# Substitutions at an antibody interface with the FKBP4 isomerase domain

The binder, an antibody Fv, covered an aromatic pocket on the FKBP-type peptidyl-prolyl isomerase domain of human FKBP4, together with a neighboring loop bearing charged side chains and exposed backbone.

Target sequence: GDRVFVHYTGWLLDGTKFDSSLDRKDKFSFDLGKGEVIKAWDIAIATMKVGEVCHITCKPEYAYGSAGSPPKIPPNATLVFEVELFEFK

Starting Fv: VH: EVQLVQSGAEVKKPGASVKVSCKASGYSFTDYPMHWVRQAPGQGLEWIGYIITYSGDTTYRRKFQGRVTMTADTSTSTVYMELSSLRSEDTAVYYCARSFFFGLLIRGILYWGQGTLVTVSS VL: DVQVTQSPSSLSASVGDRVTITCRSSQSFSGSSDYNRFSWYLHKPGKAPQLLIYEVSTRESGVPDRFSGSGSGTDFTLTISSLQPEDFATYYCQQSLSNRRTFGQGTKVEIK

The two are predicted to dock like this:
């Protein structure tokens, strides 16, 4: 139930960046374990300590599937995230 | 293709309970919470709560706390919603519903079951 | 739970009219929080609700350009730029906070 604050960057497998909280100059925050983010994030971030960086690979069935997320995420894309945990509140 | 298929219509007496099922297919069942929303005749949409399907953790709108129970059966990819101590104002179409992701966050509710009419009459 | 007040409760309009529906939330998360997850739905009798707009202003796939959303803080607006025959329905806004969801009371758009 804790609120977490992270910076993240997400890429396609070909190395194309599709999103980053660093580009917005604001940390991304959400309530952990409440289904606000994809399951891979809820699980992986729950195991992290403040200051830790992790890499998360999401097959399309656990991300945006066959629909993708136009314009940046094509259908059936595997996504890779680097996530740094800054704070629990 | 994501599909949510609900059990059939129910007619109940005041004071009884009803259990509505929602069978999911076309996606990884444990990766998404399942929401329940109802609409009484002549009324708007009313969110009831959700269940996190992989853990069984639930969150209910306060007015339903103590009367609603949601459970998930991962072996059959089915969510159940049971509403007890039924009153005439519980007459409604009940929907199970799943959201989708945008920017890593679960956003709007995109996938809806066909709805289950529950009628509570004396 | 967050309260969301939608207005008007109903309106009458003709094909081709511009229609504006507003919602006001009792709570806002501004600054570093992305809690302001705001969506609009279309609902016709006998059918499941249909998602039109999510994240305040993003159209769901297949939703025509005549639908647009805007807003910030506590105030949000759905605009239909040129009403079509298939647009006569009831519209709901929804705010999500910690995956808890609150719908507005609905706006019934009727043919004049």
């Amino acid at each position: 139930g804790d609120r977490v604050f992270v910076h993240y960057t997400g890429w396609l497998l070909d190395g194309t960046k599709f999103d980053s909280s660093l580009d917005r100059k604001d940390k991304f925050s959400f309530d952990l374990g409440k289904g606000e983010v994809i399951k891979a994030w809820d699980i992986a971030i729950a195991t992290m300590k403040v200051g830790e960086v992790c890499h998360i690979t999401c097959k399309p069935e656990y991300a945006y599937g066959s629909a993708g997320s136009p314009p940046k995420i094509p259908p059936n894309a595997t996504l890779v995230f680097e996530v740094e945990l800054f704070e629990f509140k | 293709e994501v599909q949510l298929v609900q059990s059939g219509a129910e007619v109940k007496k005041p004071g009884a309970s009803v259990k509505v099922s929602c069978k999911a297919s076309g996606y990884s069942f444990t990766d998404y919470p399942m929401h329940w929303v109802r609409q009484a005749p002549g009324q708007g949409l009313e969110w009831i709560g959700y269940i996190i399907t992989y853990s069984g953790d639930t969150t209910y709108r306060r007015k339903f706390q103590g009367r609603v129970t949601m459970t998930a059966d991962t072996s059959t990819s089915t969510v159940y919603m049971e509403l007890s101590s039924l009153r005439s104002e519980d007459t409604a179409v009940y929907y199970c519903a799943r959201s989708f992701f945008f920017g890593l966050l679960i956003r709007g509710i995109l996938y809806w079951g066909q709805g289950t009419l529950v009628t509570v009459s004396s | 739970d967050v309260q969301v007040t939608q207005s008007p409760s109903s309106l009458s309009a003709s094909v081709g009219d511009r229609v504006t529906i507003t919602c006001r939330s009792s709570q806002s998360f501004s600054g570093s929080s992305d809690y302001n997850r705001f969506s609009w739905y279309l609902h016709k009798p006998g059918k499941a609700p249909q998602l039109l707009i999510y994240e305040v202003s993003t159209r769901e796939s297949g939703v025509p350009d005549r639908f647009s959303g805007s807003g910030s803080g506590t105030d949000f607006t759905l605009t239909i730029s040129s009403l079509q025959p298939e647009d006569f329905a009831t519209y709901y806004c929804q705010q999500s906070l910690s995956n808890r969801r609150t719908f507005g009371q609905g706006t019934k758009v009727e043919i004049k």

Numbering is sequential along each chain. H: and L: mark the heavy and light chains, and unprefixed residues belong to the target. All structures and binding effects were computed and would need to be confirmed by experiment.

Initially, H:L104 sat against Y8, W41 and F81 in the pocket, and the backbones of H:L104 and H:I106 hydrogen-bonded to those of I38 and E36, respectively. Each design was built on and compared with the best so far, called the reference.

## CDR-H3 and the pocket rim

Design 1 combined H:F101Y, L:S30Y and L:G31H. H:F101 had rested on V37 and I38, while neither light-chain residue had a stable contact. Predicted binding was essentially unchanged. H:Y101 traded V37 for Y62, and L:H31 hydrogen-bonded to D26, a gain perhaps offset by the lost bond from L:S98 to D31.

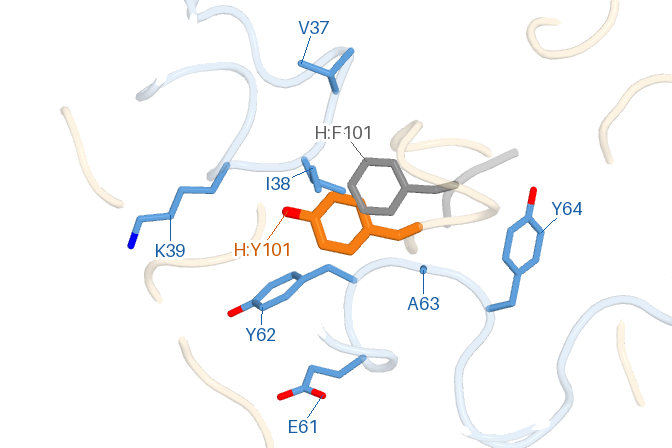
H:F101Y near V37, I38 and Y62, with the old side chain gray, the new one orange and target residues blue. In every panel, a dashed line is a polar contact in that particular model; the text goes by what most predictions agree on, which may be fewer bonds.

Design 2 carried H:D31N, H:F101Y, L:S30Y and L:R37K. H:D31 had formed a salt bridge with K39, and L:R37 had grazed S29 and E36. The calculation showed no clear preference. In a shifted pose, H:N31 bonded to the P60 and E61 backbone and L:K37 paired with E36, though close to the like-charged R3. Gains and losses probably balanced.

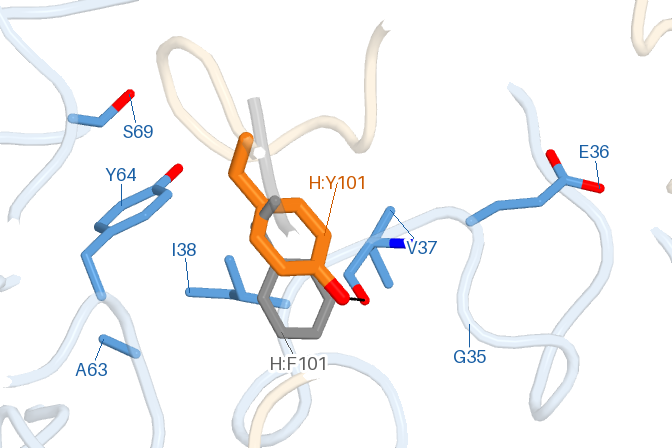
H:F101Y beside V37, I38, Y64 and S69.

In design 3, H:F101I, H:L105H and L:S33N altered residues that had touched V37 and I38, F28, and (faintly) R3 and S29, respectively. Predicted binding stayed about level. The pose moved, with H:H105 bonding to Y64 and L:N33 taking over F28, possibly compensating for the lost backbone bonds to I38 and E36.

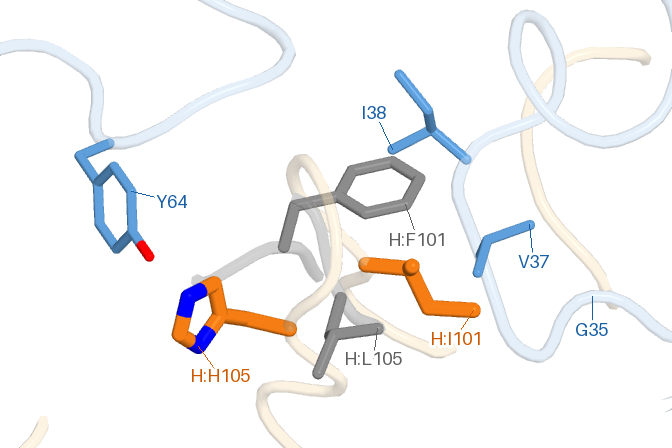
H:F101I and H:L105H near V37, I38 and Y64, with the old binder superposed on the new pose.

Design 4 made H:F101Y alone, adding a hydroxyl to the ring that lay on V37 and I38. It was disfavored by the calculation. No reliable pose emerged to explain why.

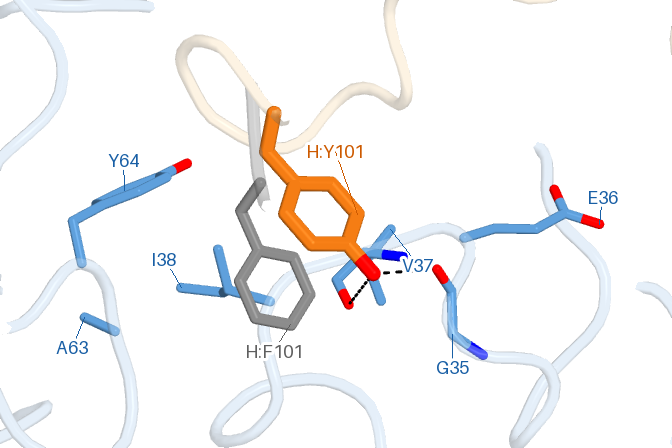
H:F101Y with G35 through I38.

Design 5 joined H:S28T and H:D31N, both at residues touching Y62, to H:F101Y. Predicted binding hardly moved. H:Y101 bonded to the G35 and V37 backbone, but the loss of Y62 packing and the K39 salt bridge may have canceled any benefit.

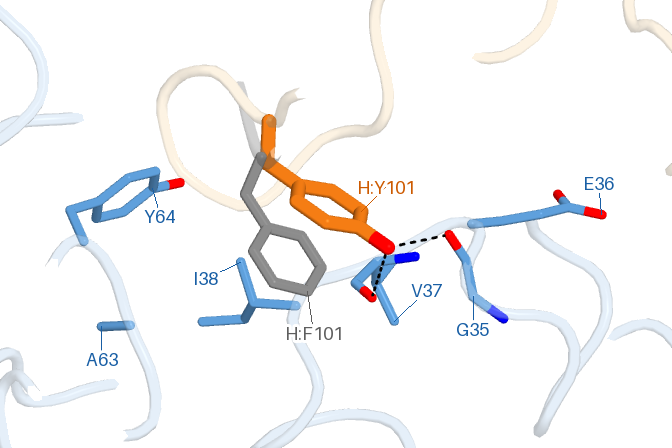
H:F101Y alongside G35, V37 and Y64.

Design 6 combined H:D31N and H:F101Y with H:T53P, at a CDR-H2 position lacking stable contact. Predicted binding was weaker. The complex could not be modelled with confidence, leaving the cause unclear.

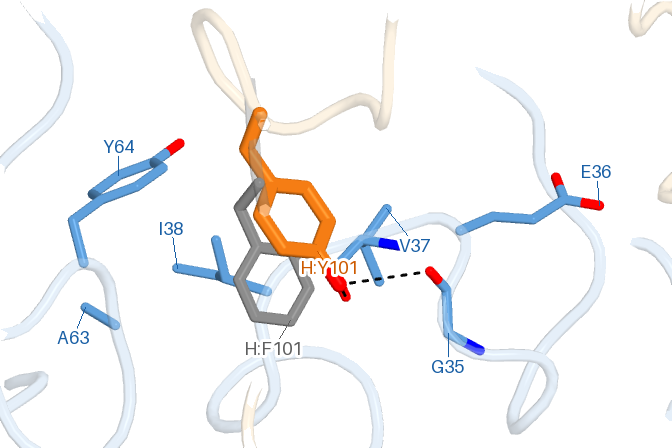
H:F101Y near E36, V37 and I38.

Design 7 combined H:D31N and H:F101Y with H:G108P and L:D34S. H:G108 had no persistent partner, and L:D34 had brushed R3 and S29. The calculation disfavored this set. Although L:S34 reached F28 and the S29 backbone, H:L104 lost its backbone bond to I38, perhaps because proline constrained CDR-H3.

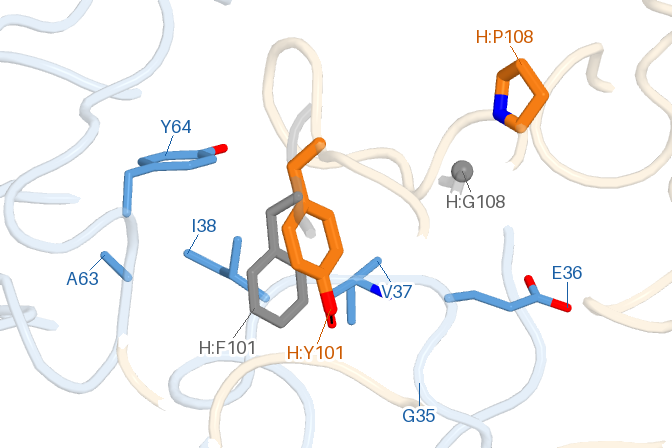
H:F101Y and H:G108P with V37, I38 and Y64.

Design 8 comprised H:S28T, H:I106L and L:G31H. H:S28 had contacted Y62, and H:I106 had lain against G35 and E36. Weaker binding was predicted, and no dependable pose was available to interpret.

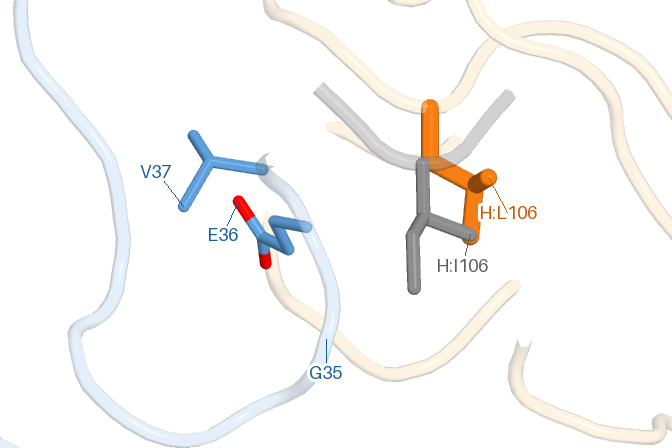
H:I106L beside G35, E36 and V37.

## The charged loop and surrounding rim

Design 9 introduced H:F101Y, H:F102H, L:D34G and L:N99R into the starting Fv, still the reference. H:F102 had skimmed Y64 and S69, and L:N99 had bonded to the K34 backbone. Predicted binding was stronger, and all four substitutions were carried forward. L:R99 formed a salt bridge with D31 despite the nearby K34, which itself paired with H:D57. H:Y101 bonded to the G35 and V37 backbone, and H:H102 to S69. Charge complementarity plausibly helped, although no single substitution could be credited.

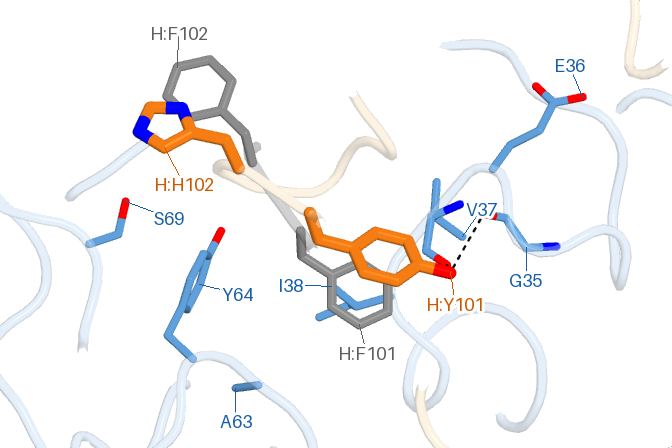
H:F101Y and H:F102H near G35, V37 and S69.

Design 10 applied H:Y101F, L:G31D and L:R99S, removing the hydroxyl directed at the target backbone and the arginine paired with D31. L:G31 had no regular contact. Predicted binding was far weaker. L:D31 gained a salt bridge to R3, but the bridges to D31 and K34, the tyrosine's hydrogen bonds and the backbone bond to I38 all disappeared, which likely outweighed it.

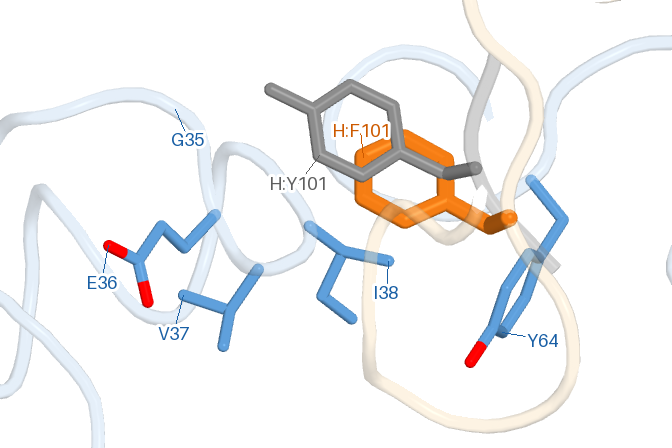
H:Y101F beside G35, V37 and I38.

Design 11 contained H:D31N, H:I52V and L:G31H. H:D31 had paired with K39, and H:I52 had leaned on K34. It was slightly favored by the calculation and became the reference. H:V52 kept the K34 contact, H:N31 only grazed the target, and L:H31 found no stable partner, so the contacts did not explain the gain.

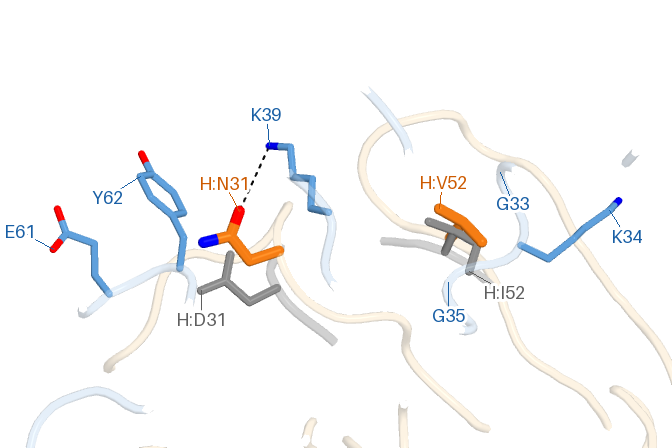
H:D31N and H:I52V with K34, K39, E61 and Y62.

## The aromatic pocket and its edge

Design 12 made H:G103W, at a glycine whose backbone bonded to Y64. Predicted binding weakened slightly. Tryptophan kept that bond and contacted Y8, F18, D19, Y64 and F81, but H:L104 lost its packing against I38 and F81. The two side chains probably competed for the pocket.

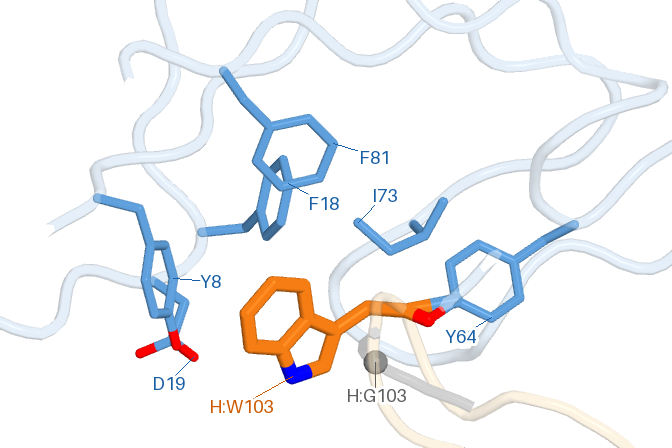
H:G103W among Y8, F18, D19, Y64 and F81.

Design 13 made H:L105R, at a leucine resting on F28. The calculation slightly favored it, and it became the reference. Arginine retained F28 and added a hydrogen bond to the S29 backbone, suggesting that a long aliphatic stem with a polar tip suited this edge.

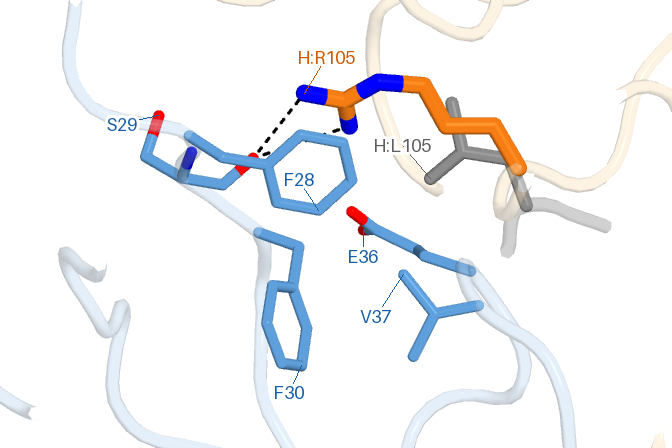
H:L105R next to F28 and S29.

## Contacts from F28 to I38

Design 14 combined H:D57S, H:R105L and L:R99T, replacing partners of K34, S29 and D31, respectively. Binding was predicted to be weaker. H:S57 still hydrogen-bonded to K34 and L:T99 still touched D31, but these neutral contacts apparently could not replace the salt bridges and the S29 bond.

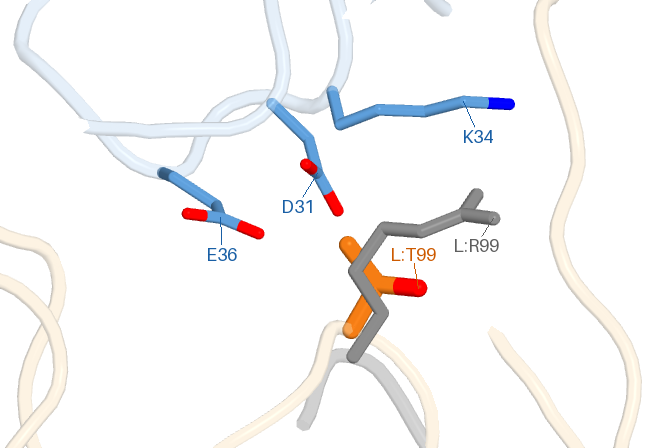
L:R99T near D31, K34 and E36.

Design 15 carried H:D57V, H:S99D, H:I106L and L:T58I. H:D57 had paired with K34 and H:I106 with E36, while the other two lacked lasting contacts. It was disfavored by the calculation. H:L106 preserved the E36 contacts, whereas H:V57 touched K34 without a salt bridge. That loss may have contributed, despite a new bridge from H:R105 to E36.

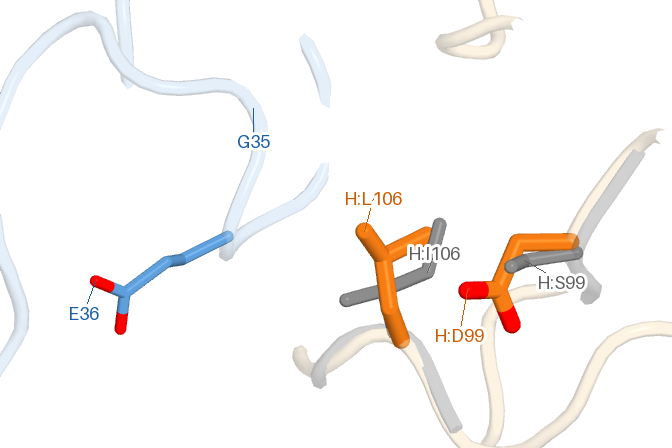
H:I106L and H:S99D with G35 and E36.

In design 16, H:Y50D, H:L104M and H:R105F replaced a partner of the K34 backbone, the pocket leucine and the partner of S29. Predicted binding was slightly weaker. H:D50 made no stable contact, H:M104 missed Y8, and L:R99 lost its bridge to D31. Packing of H:F105 against Y8, F28 and V37 may have partly compensated.

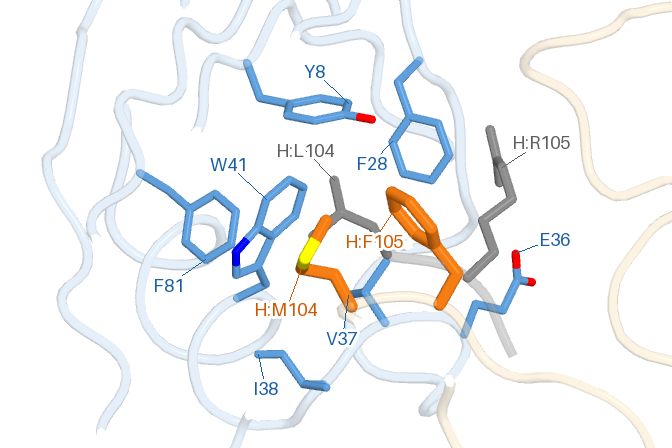
H:L104M and H:R105F among Y8, F28, W41 and F81.

Design 17 comprised H:H102F, H:R105L, H:I106L and L:H31Y. H:H102 had brushed S69 and P70, H:R105 and H:I106 had bonded to S29 and E36, and L:H31 had no fixed partner. The calculation disfavored the combination. The new aromatic rings made only glancing contact, while the S29 bond and the backbone bond from H:L104 to I38 were lost, plausibly loosening CDR-H3.

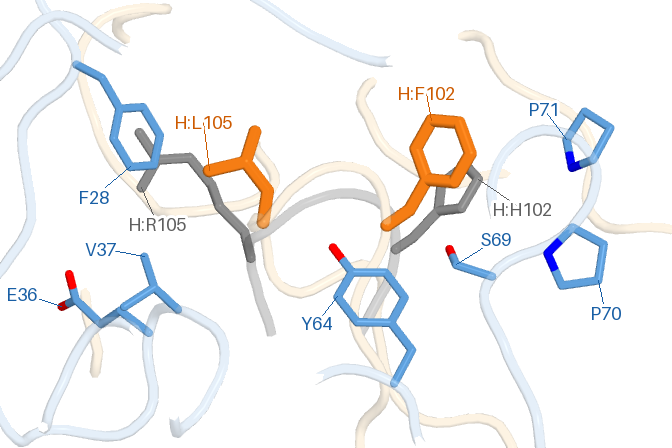
H:R105L and H:H102F near F28, Y64, S69 and P70.

## The interface as a whole

Design 13 was the best overall, with far stronger predicted binding than the start and a moderately confident interface. It carried H:D31N, H:I52V, H:F101Y, H:F102H, H:L105R, L:G31H, L:D34G and L:N99R.

Final Fv: VH: EVQLVQSGAEVKKPGASVKVSCKASGYSFTNYPMHWVRQAPGQGLEWIGYIVTYSGDTTYRRKFQGRVTMTADTSTSTVYMELSSLRSEDTAVYYCARSFYHGLRIRGILYWGQGTLVTVSS VL: DVQVTQSPSSLSASVGDRVTITCRSSQSFSHSSGYNRFSWYLHKPGKAPQLLIYEVSTRESGVPDRFSGSGSGTDFTLTISSLQPEDFATYYCQQSLSRRRTFGQGTKVEIK

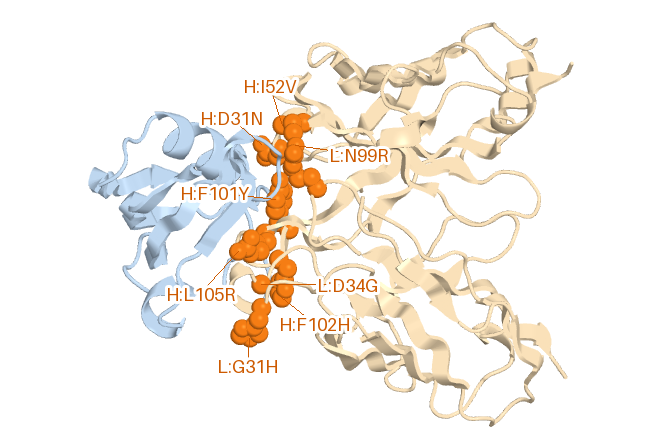
The final complex, with the target pale blue, the binder pale orange and side chains differing from the start as orange spheres.

The predictions favored an aliphatic anchor in the pocket, H:L104, flanked by a small H:G103 and by H:R105, which combined packing on F28 with a bond to S29. They also favored opposite charges facing the target loop, with L:R99 against D31 and H:D57 against K34, although neither was varied alone. H:Y101 supplied a hydroxyl for the G35 and V37 backbone but depended on context, being disfavored by itself.

The calculations argued against crowding the pocket with tryptophan or neutralizing either salt-bridge partner. They also suggested preserving the backbone pairing of CDR-H3 with I38 and E36, since losing the I38 bond usually accompanied weaker predicted binding. Isoleucine appeared the safer choice at H:106, where every design with leucine was disfavored, though always alongside other substitutions.